The target is a SnoaL-like domain-containing protein from Actinomycetota.

Target sequence: MTSPTSATELHTTVETYWSSAESRDWTGFAATLAEDVVYDLPQTRERIRGKEAYVRFNKEYPGDWHLRIQRIVADSDQAVTWIHFTVGLEEMYAVTFFTADEEGRITAITDFWPEAYEPPAGREHLVERY

Starting binder sequence: MMSFRQYFRRIQRLMRRYLEKNGGDNSPELRELLRLFEQFVDYARKHGLPIDEEEVRRLLEEFR

The two are predicted to dock like this:
């Protein structure tokens, strides 16, 4: 019932999605998306519907930002990525969930941008910093 | 991409912290941070996103 080729295809599609954004290749970025893609930001309860609107959101995002893929985990129709993202003096991570259709195009994206914070006092003997 | 509101708040915190530590201006680091802040303000105005215009004005005046 599983298709290893489909999982490999989605892994490649998601890799192309992120690498296209990093290189500002908005044509390549758009090619990974379904026309009716939906993008959700649950932390703010914001949603973007449609490929054109979503491409514009990313293209117009301000700052000299850069990203690096830390990890991709993909199945035939779902994937999750972990990226490192920088802009100016800010350094952050995102965890992003993807759903793809049978043609391998991304139809849904759910995006999380956790805030960095200083560790609480009292556990220095249990952890190391990196 | 992170929410513009969430990111804007982070940039504001960085500007305040930098001003408090250095008391001023003219470092390339501070000028870059100011440029990024202004880009976000411009974006927010263009797209009708809520910003505290009085707080923006106060922060920008501290670079003068």
């Amino acid at each position: 019932m599983t298709s290893p080729t489909s999982a490999t295809e989605l892994h490649t599609t998601v890799e192309t999605y992120w690498s296209s954004a990093e290189s500002r290749d908005w044509t390549g970025f758009a090619a990974t998306l379904a026309e009716d893609v939906v993008y959700d930001l649950p932390q703010t309860r914001e949603r973007i519907r449609g490929k054109e609107a979503y491409v514009r959101f990313n293209k117009e995002y301000p700052g000299d930002w850069h990203l690096r893929i830390q990890r991709i985990v993909a199945d035939s129709d779902q994937a999750v990525t972990w990226i490192h993202f920088t802009v100016g003096l800010e350094e952050m991570y995102a965890v992003t969930f993807f759903t793809a259709d049978e043609e391998g195009r991304i139809t849904a994206i759910t995006d999380f941008w956790p805030e960095a914070y200083e560790p609480p006092a009292g556990r220095e003997h249990l952890v190391e910093r990196y | 991409m992170m929410s513009f509101r969430q990111y804007f708040r982070r940039i504001q915190r960085l500007m305040r912290r930098y001003l408090e530590k250095n008391g001023g201006d003219n470092s390339p680091e501070l000028r870059e941070l100011l440029r990024l802040f202004e880009q976000f303000v411009d974006y927010a105005r263009k797209h009708g996103l809520p910003i505290d215009e009085e707080e923006v004005r106060r922060l920008l005046e501290e670079f003068r």

All structures and binding outcomes described here are computed predictions, not experimental measurements.

## Mutant 1

The edits S3→G, in the binder's N-terminal loop, and Y7→I, in its first helix, greatly improve the modelled interface. Glycine gives up a hydrogen bond to target E46. Tyrosine lay against target Y61, V87, E90 and M92, whereas isoleucine only grazes Y61 and M92. Meanwhile, binder M1 and R10 gain hydrogen bonds involving target W113 and E91, respectively. Smaller residues may let the binder settle more closely, though neither edit can be credited alone. This mutant becomes the template.

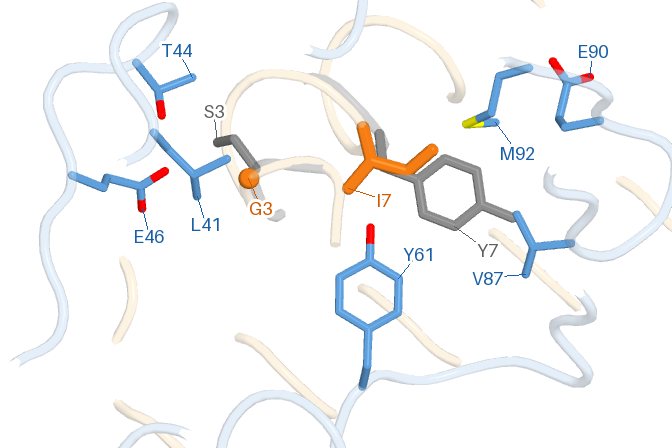
S3→G and Y7→I near target E46, Y61 and M92, with old side chains gray, new ones orange and target residues blue. In every panel, a dashed line is a polar contact in that particular model; the text counts only contacts that most of the models share.

## Mutant 2

Combining R10→N in the first helix with E29→G in the second has a strongly negative predicted effect, leaving no reliable binding pose. In the template, R10 forms a salt bridge with target E90, hydrogen-bonds to the E91 backbone and rests on M92, while binder E29 touches target L89. Asparagine lacks arginine's reach and charge, and glycine tends to destabilize helices, so either edit could be responsible.

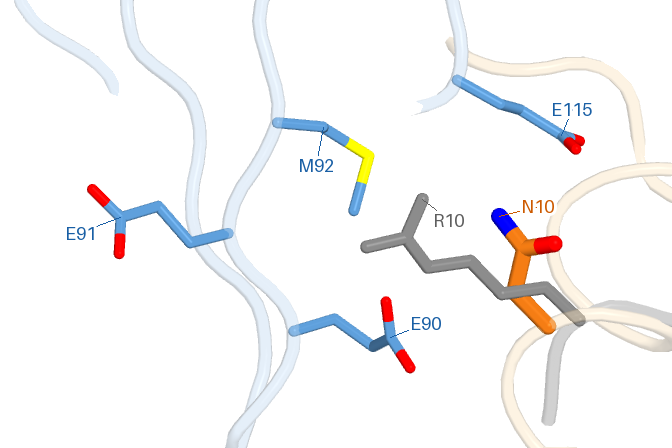
R10→N beside target E90, E91, M92 and E115.

## Mutant 3

With G3→D and Y43→F, the binder is predicted to bind far more weakly, and its placement becomes uncertain. Aspartate may be repelled by nearby target E46. The other edit removes the hydroxyl from a second-helix ring that lies against target E60 and P62. The two effects cannot be separated.

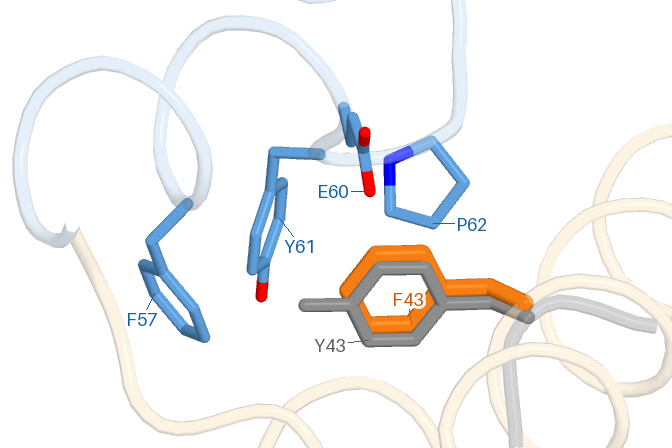
Y43→F with target E60, Y61 and P62.

## Mutant 4

The single edit F40→L, in the second helix, is expected to reduce affinity. Phenylalanine covers target Y61 and P62, but leucine makes only slight contact with P62. Aromatic rings pair well with both tyrosine and proline, so a broad, flat side chain probably suits this patch better than a small, branched one.

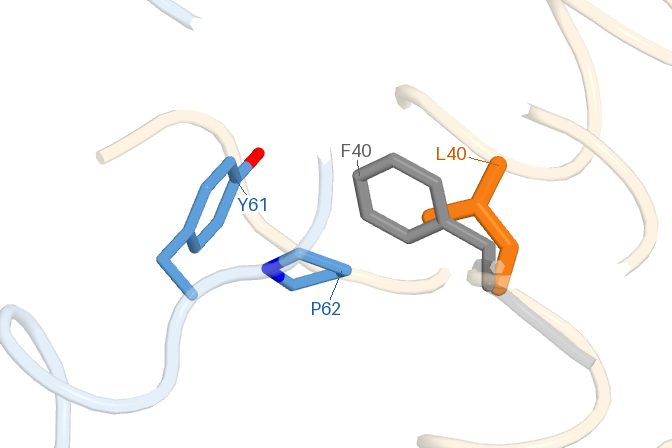
F40→L beside target Y61 and P62.

## Mutant 5

Under F4→H and Q6→V, near the start of the first helix, the modelled interface deteriorates sharply and no dependable pose emerges. Binder F4 has little target contact in the template, but Q6 hydrogen-bonds to target E115 and the W113 backbone. Valine's side chain cannot form such bonds, which makes it a plausible cause, although histidine may contribute.

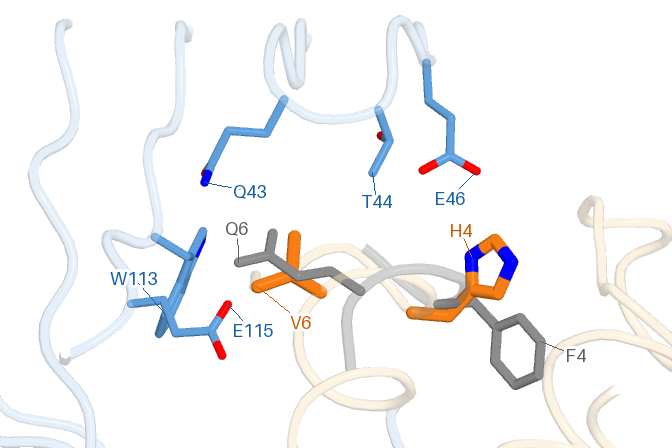
F4→H and Q6→V with target E46, W113 and E115.

## Mutant 6

The second-helix edits L36→Y and Q39→N are expected to reduce affinity greatly. Tyrosine presses on target G63 and V87, which leucine only brushed, while the shorter asparagine loses a faint contact with G63. Binder R10 also loses its hold on target E91 and M92. The bulky ring may shift the binder, gaining local contact at a greater cost elsewhere.

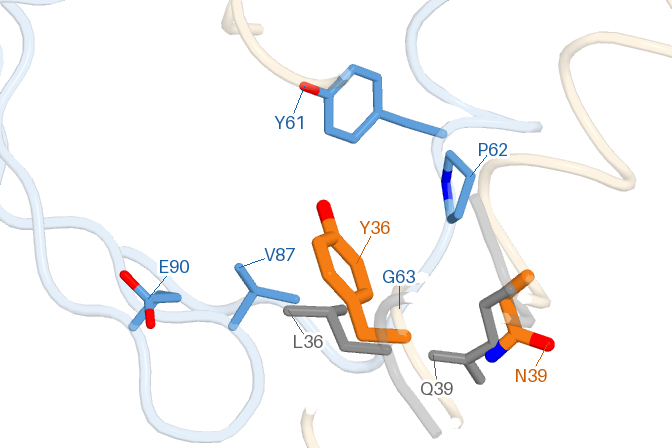
L36→Y and Q39→N near target P62, G63 and V87.

## Mutant 7

For E29→Q with L36→M, also in the second helix, the predicted effect is negative. Glutamine keeps the contact with target L89, and methionine sits more firmly on V87. However, binder M1 loses its hydrogen bond to target W113, and binder R10 leaves target M92. Again a larger residue at position 36 accompanies distant losses, though it is not tested alone.

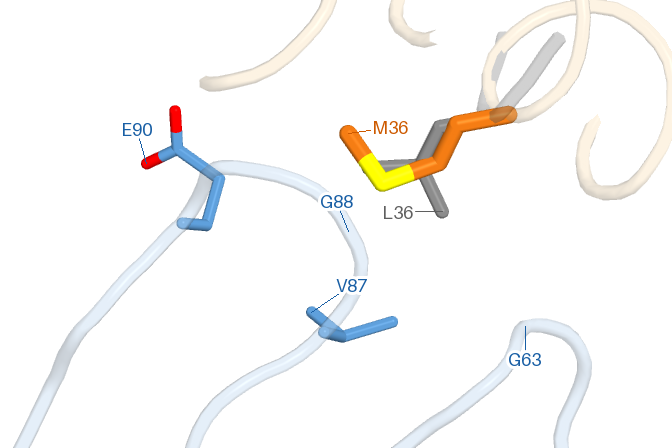
L36→M near target G63 and V87.

## Mutant 8

With Q6→M alone, the binder is predicted to bind more weakly. Methionine lies against target Q43, T44 and W113 but forfeits glutamine's hydrogen bonds to W113 and E115. Binder M1 also loses its bond to W113. Nonpolar contact appears to be a poor substitute for the amide's polar interactions here.

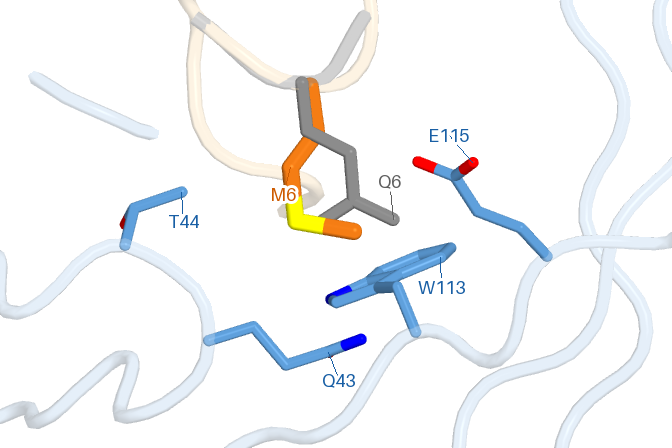
Q6→M among target Q43, T44, W113 and E115.

## Mutant 9

The edit M2→P, in the N-terminal loop, improves the modelled interface. Proline retains the backbone hydrogen bond to target Y61 and the contacts with M92 and W113, and now also nestles against Y61 and F85. Its ring probably fits these aromatic residues well while stiffening the loop. Binder I7 gains contact with target E90, and L14 moves from E90 to L89, while Y43 and H47 lose contact with target E60. This mutant becomes the template.

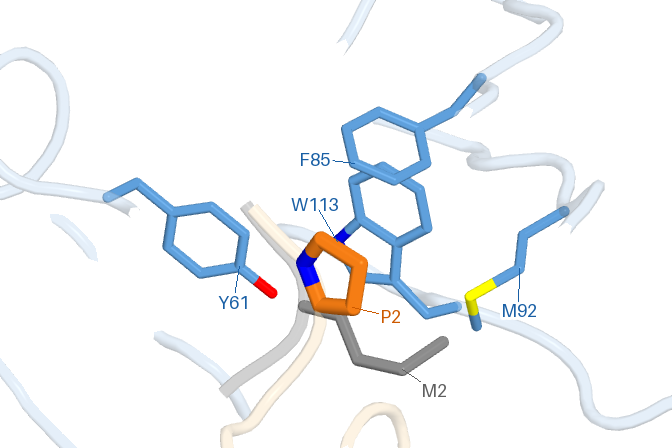
M2→P among target Y61, F85, M92 and W113.

## Mutant 10

One residue earlier, M1→P has a negative predicted effect. Methionine reaches target F57, Y61, W65 and F85, and its backbone hydrogen-bonds to D111 and W113. Proline loses F57 and those bonds, probably because its ring shortens the side chain's reach and constrains the terminal amino group. Restored contacts from binder Y43 and H47 to target E60 do not compensate.

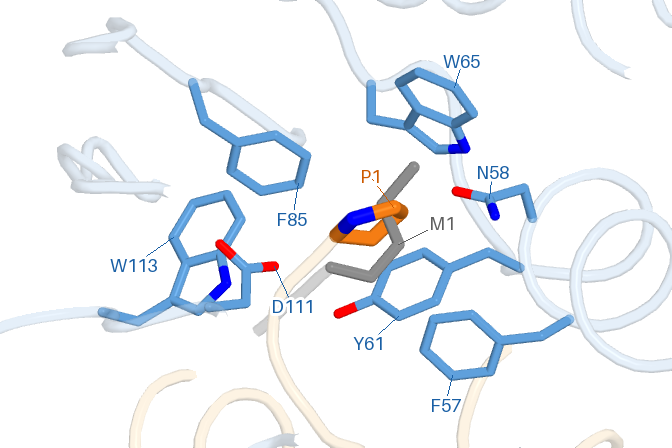
M1→P with target F57, Y61, W65, F85, D111 and W113.

## Mutant 11

The edit Q6→R is expected to reduce affinity substantially. Arginine hydrogen-bonds to the backbone of target W113 and P114, but loses glutamine's contact with M92 and its hydrogen bond to E115. Despite the opposite charges, no salt bridge with E115 forms. Glutamine's length and geometry seem to matter, although the contacts do not fully explain so large a drop.

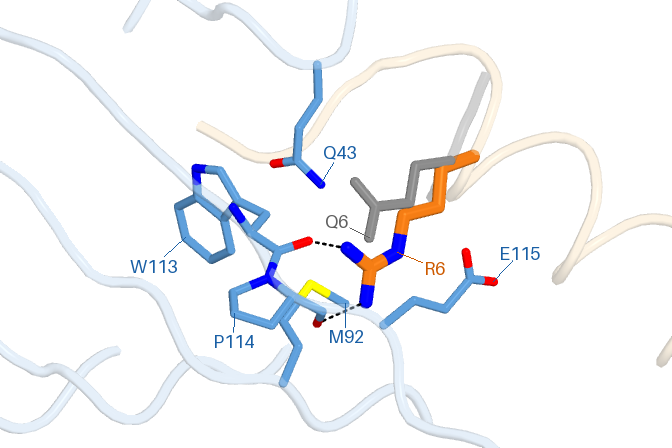
Q6→R with target M92, W113, P114 and E115.

## Mutant 12

The modelled interface deteriorates with I11→E in the first helix. Isoleucine scarcely meets target E90, whereas glutamate brings a negative charge right against it. Binder I7 loses contact with E90, and R10 loses its hydrogen bond to target E91. Repulsion probably unsettles this region, outweighing a new hydrogen bond from binder R5 to target T44.

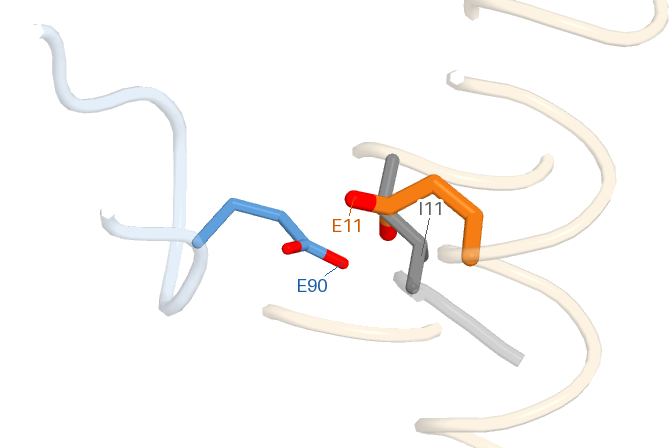
I11→E beside target E90.

## Mutant 13

A helical turn further along, L14→R is expected to enhance affinity. Leucine simply rested on target L89. Arginine preserves that contact, hydrogen-bonds to the L89 backbone and forms a salt bridge with E90. Its long stem and charged tip appear to satisfy both the nonpolar residue and its acidic neighbour. Binder H47 also regains its hydrogen bond to target E60. This mutant becomes the template.

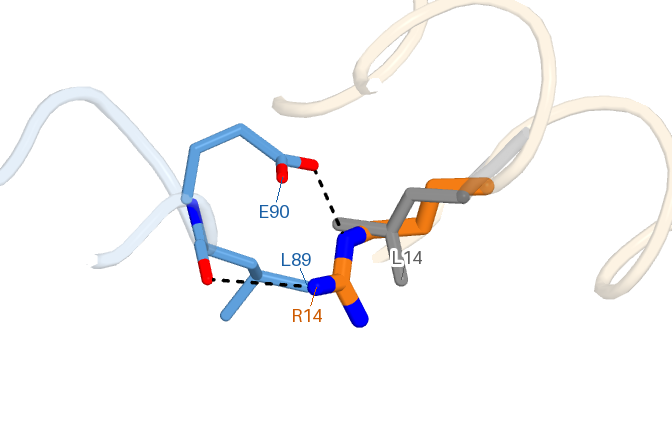
L14→R beside target L89 and E90.

## Mutant 14

On the updated template, M1→P is again predicted to bind more weakly. Proline keeps target Y61, W65 and F85 but gives up F57 and the hydrogen bonds to D111 and W113. The same losses in both backgrounds suggest a local cause.

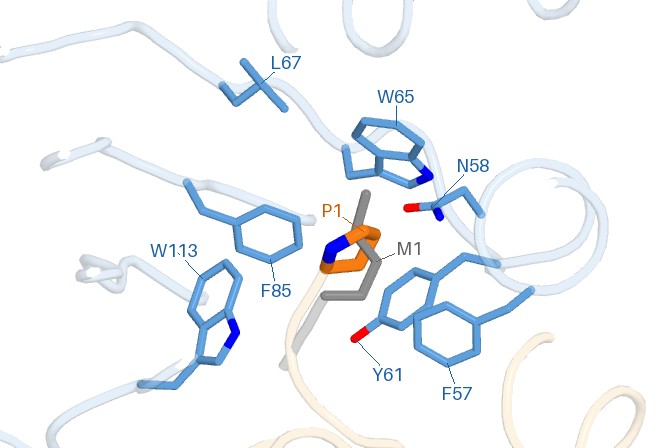
M1→P among target F57, Y61, W65, F85 and W113.

## Mutant 15

For R35→K, in the second helix, the predicted effect is neutral. Neither side chain makes lasting contact with the target, and the positive charge is conserved, so the interface has little reason to respond. The template keeps R35.

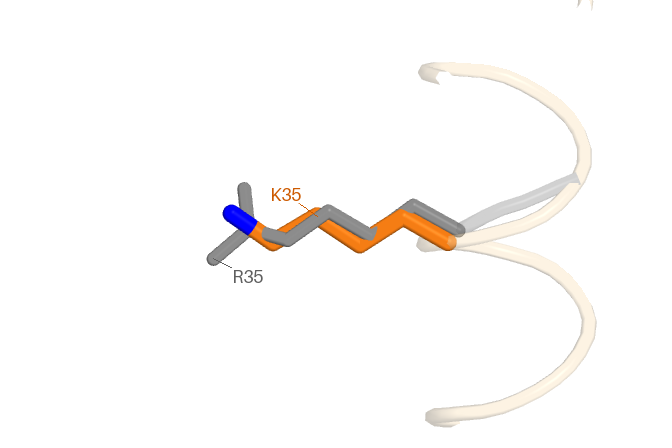
R35→K, with no target residue close enough to be drawn.

## Mutant 16

Together, M1→P and R35→K are expected to reduce affinity. Lysine stays clear of the target, while proline retains only Y61 and F85 of methionine's target partners. Since R35→K alone is neutral and M1→P alone is unfavorable, proline is the likely cause.

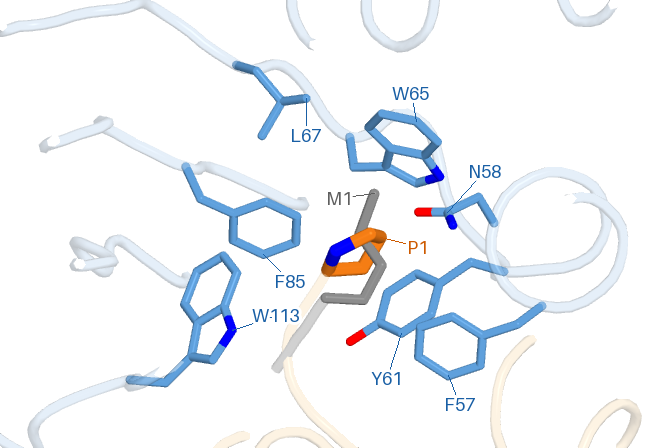
M1→P with target F57, Y61, W65 and F85.

## What the predictions favor

The best design is mutant 13, which carries M2→P, S3→G, Y7→I and L14→R. It has a confidently modelled interface and is predicted to bind far more tightly than the starting binder.

Final binder sequence: MPGFRQIFRRIQRRMRRYLEKNGGDNSPELRELLRLFEQFVDYARKHGLPIDEEEVRRLLEEFR

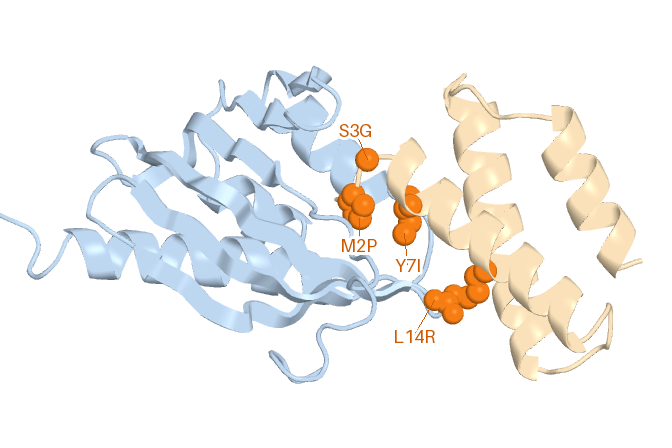
The final complex, with the target pale blue, the binder pale orange and side chains that differ from the start shown as orange spheres.

The predictions favor an N-terminus that fits among the target's aromatic residues. Binder position 1 suits a long, flexible, nonpolar side chain that reaches F57, with a backbone able to bond to D111 and W113. Position 2 suits proline, against target Y61, F85, M92 and W113. Glycine at 3 and isoleucine at 7 are favored as a pair.

Along the first helix, the predictions favor glutamine at 6 for target W113 and E115, and arginine at 14 for target L89 and E90. Arginine at 10, which pairs with target E90 and E115, also appears worth keeping. On the second helix, an aromatic ring at 40 suits target Y61 and P62, supported by binder L36, Y43 and H47.

The edits to avoid are proline at 1, methionine or arginine at 6, a negative charge at 11 and leucine at 40. Acid at 3 and extra bulk at 36 are also suspect, though both are tested only alongside other edits.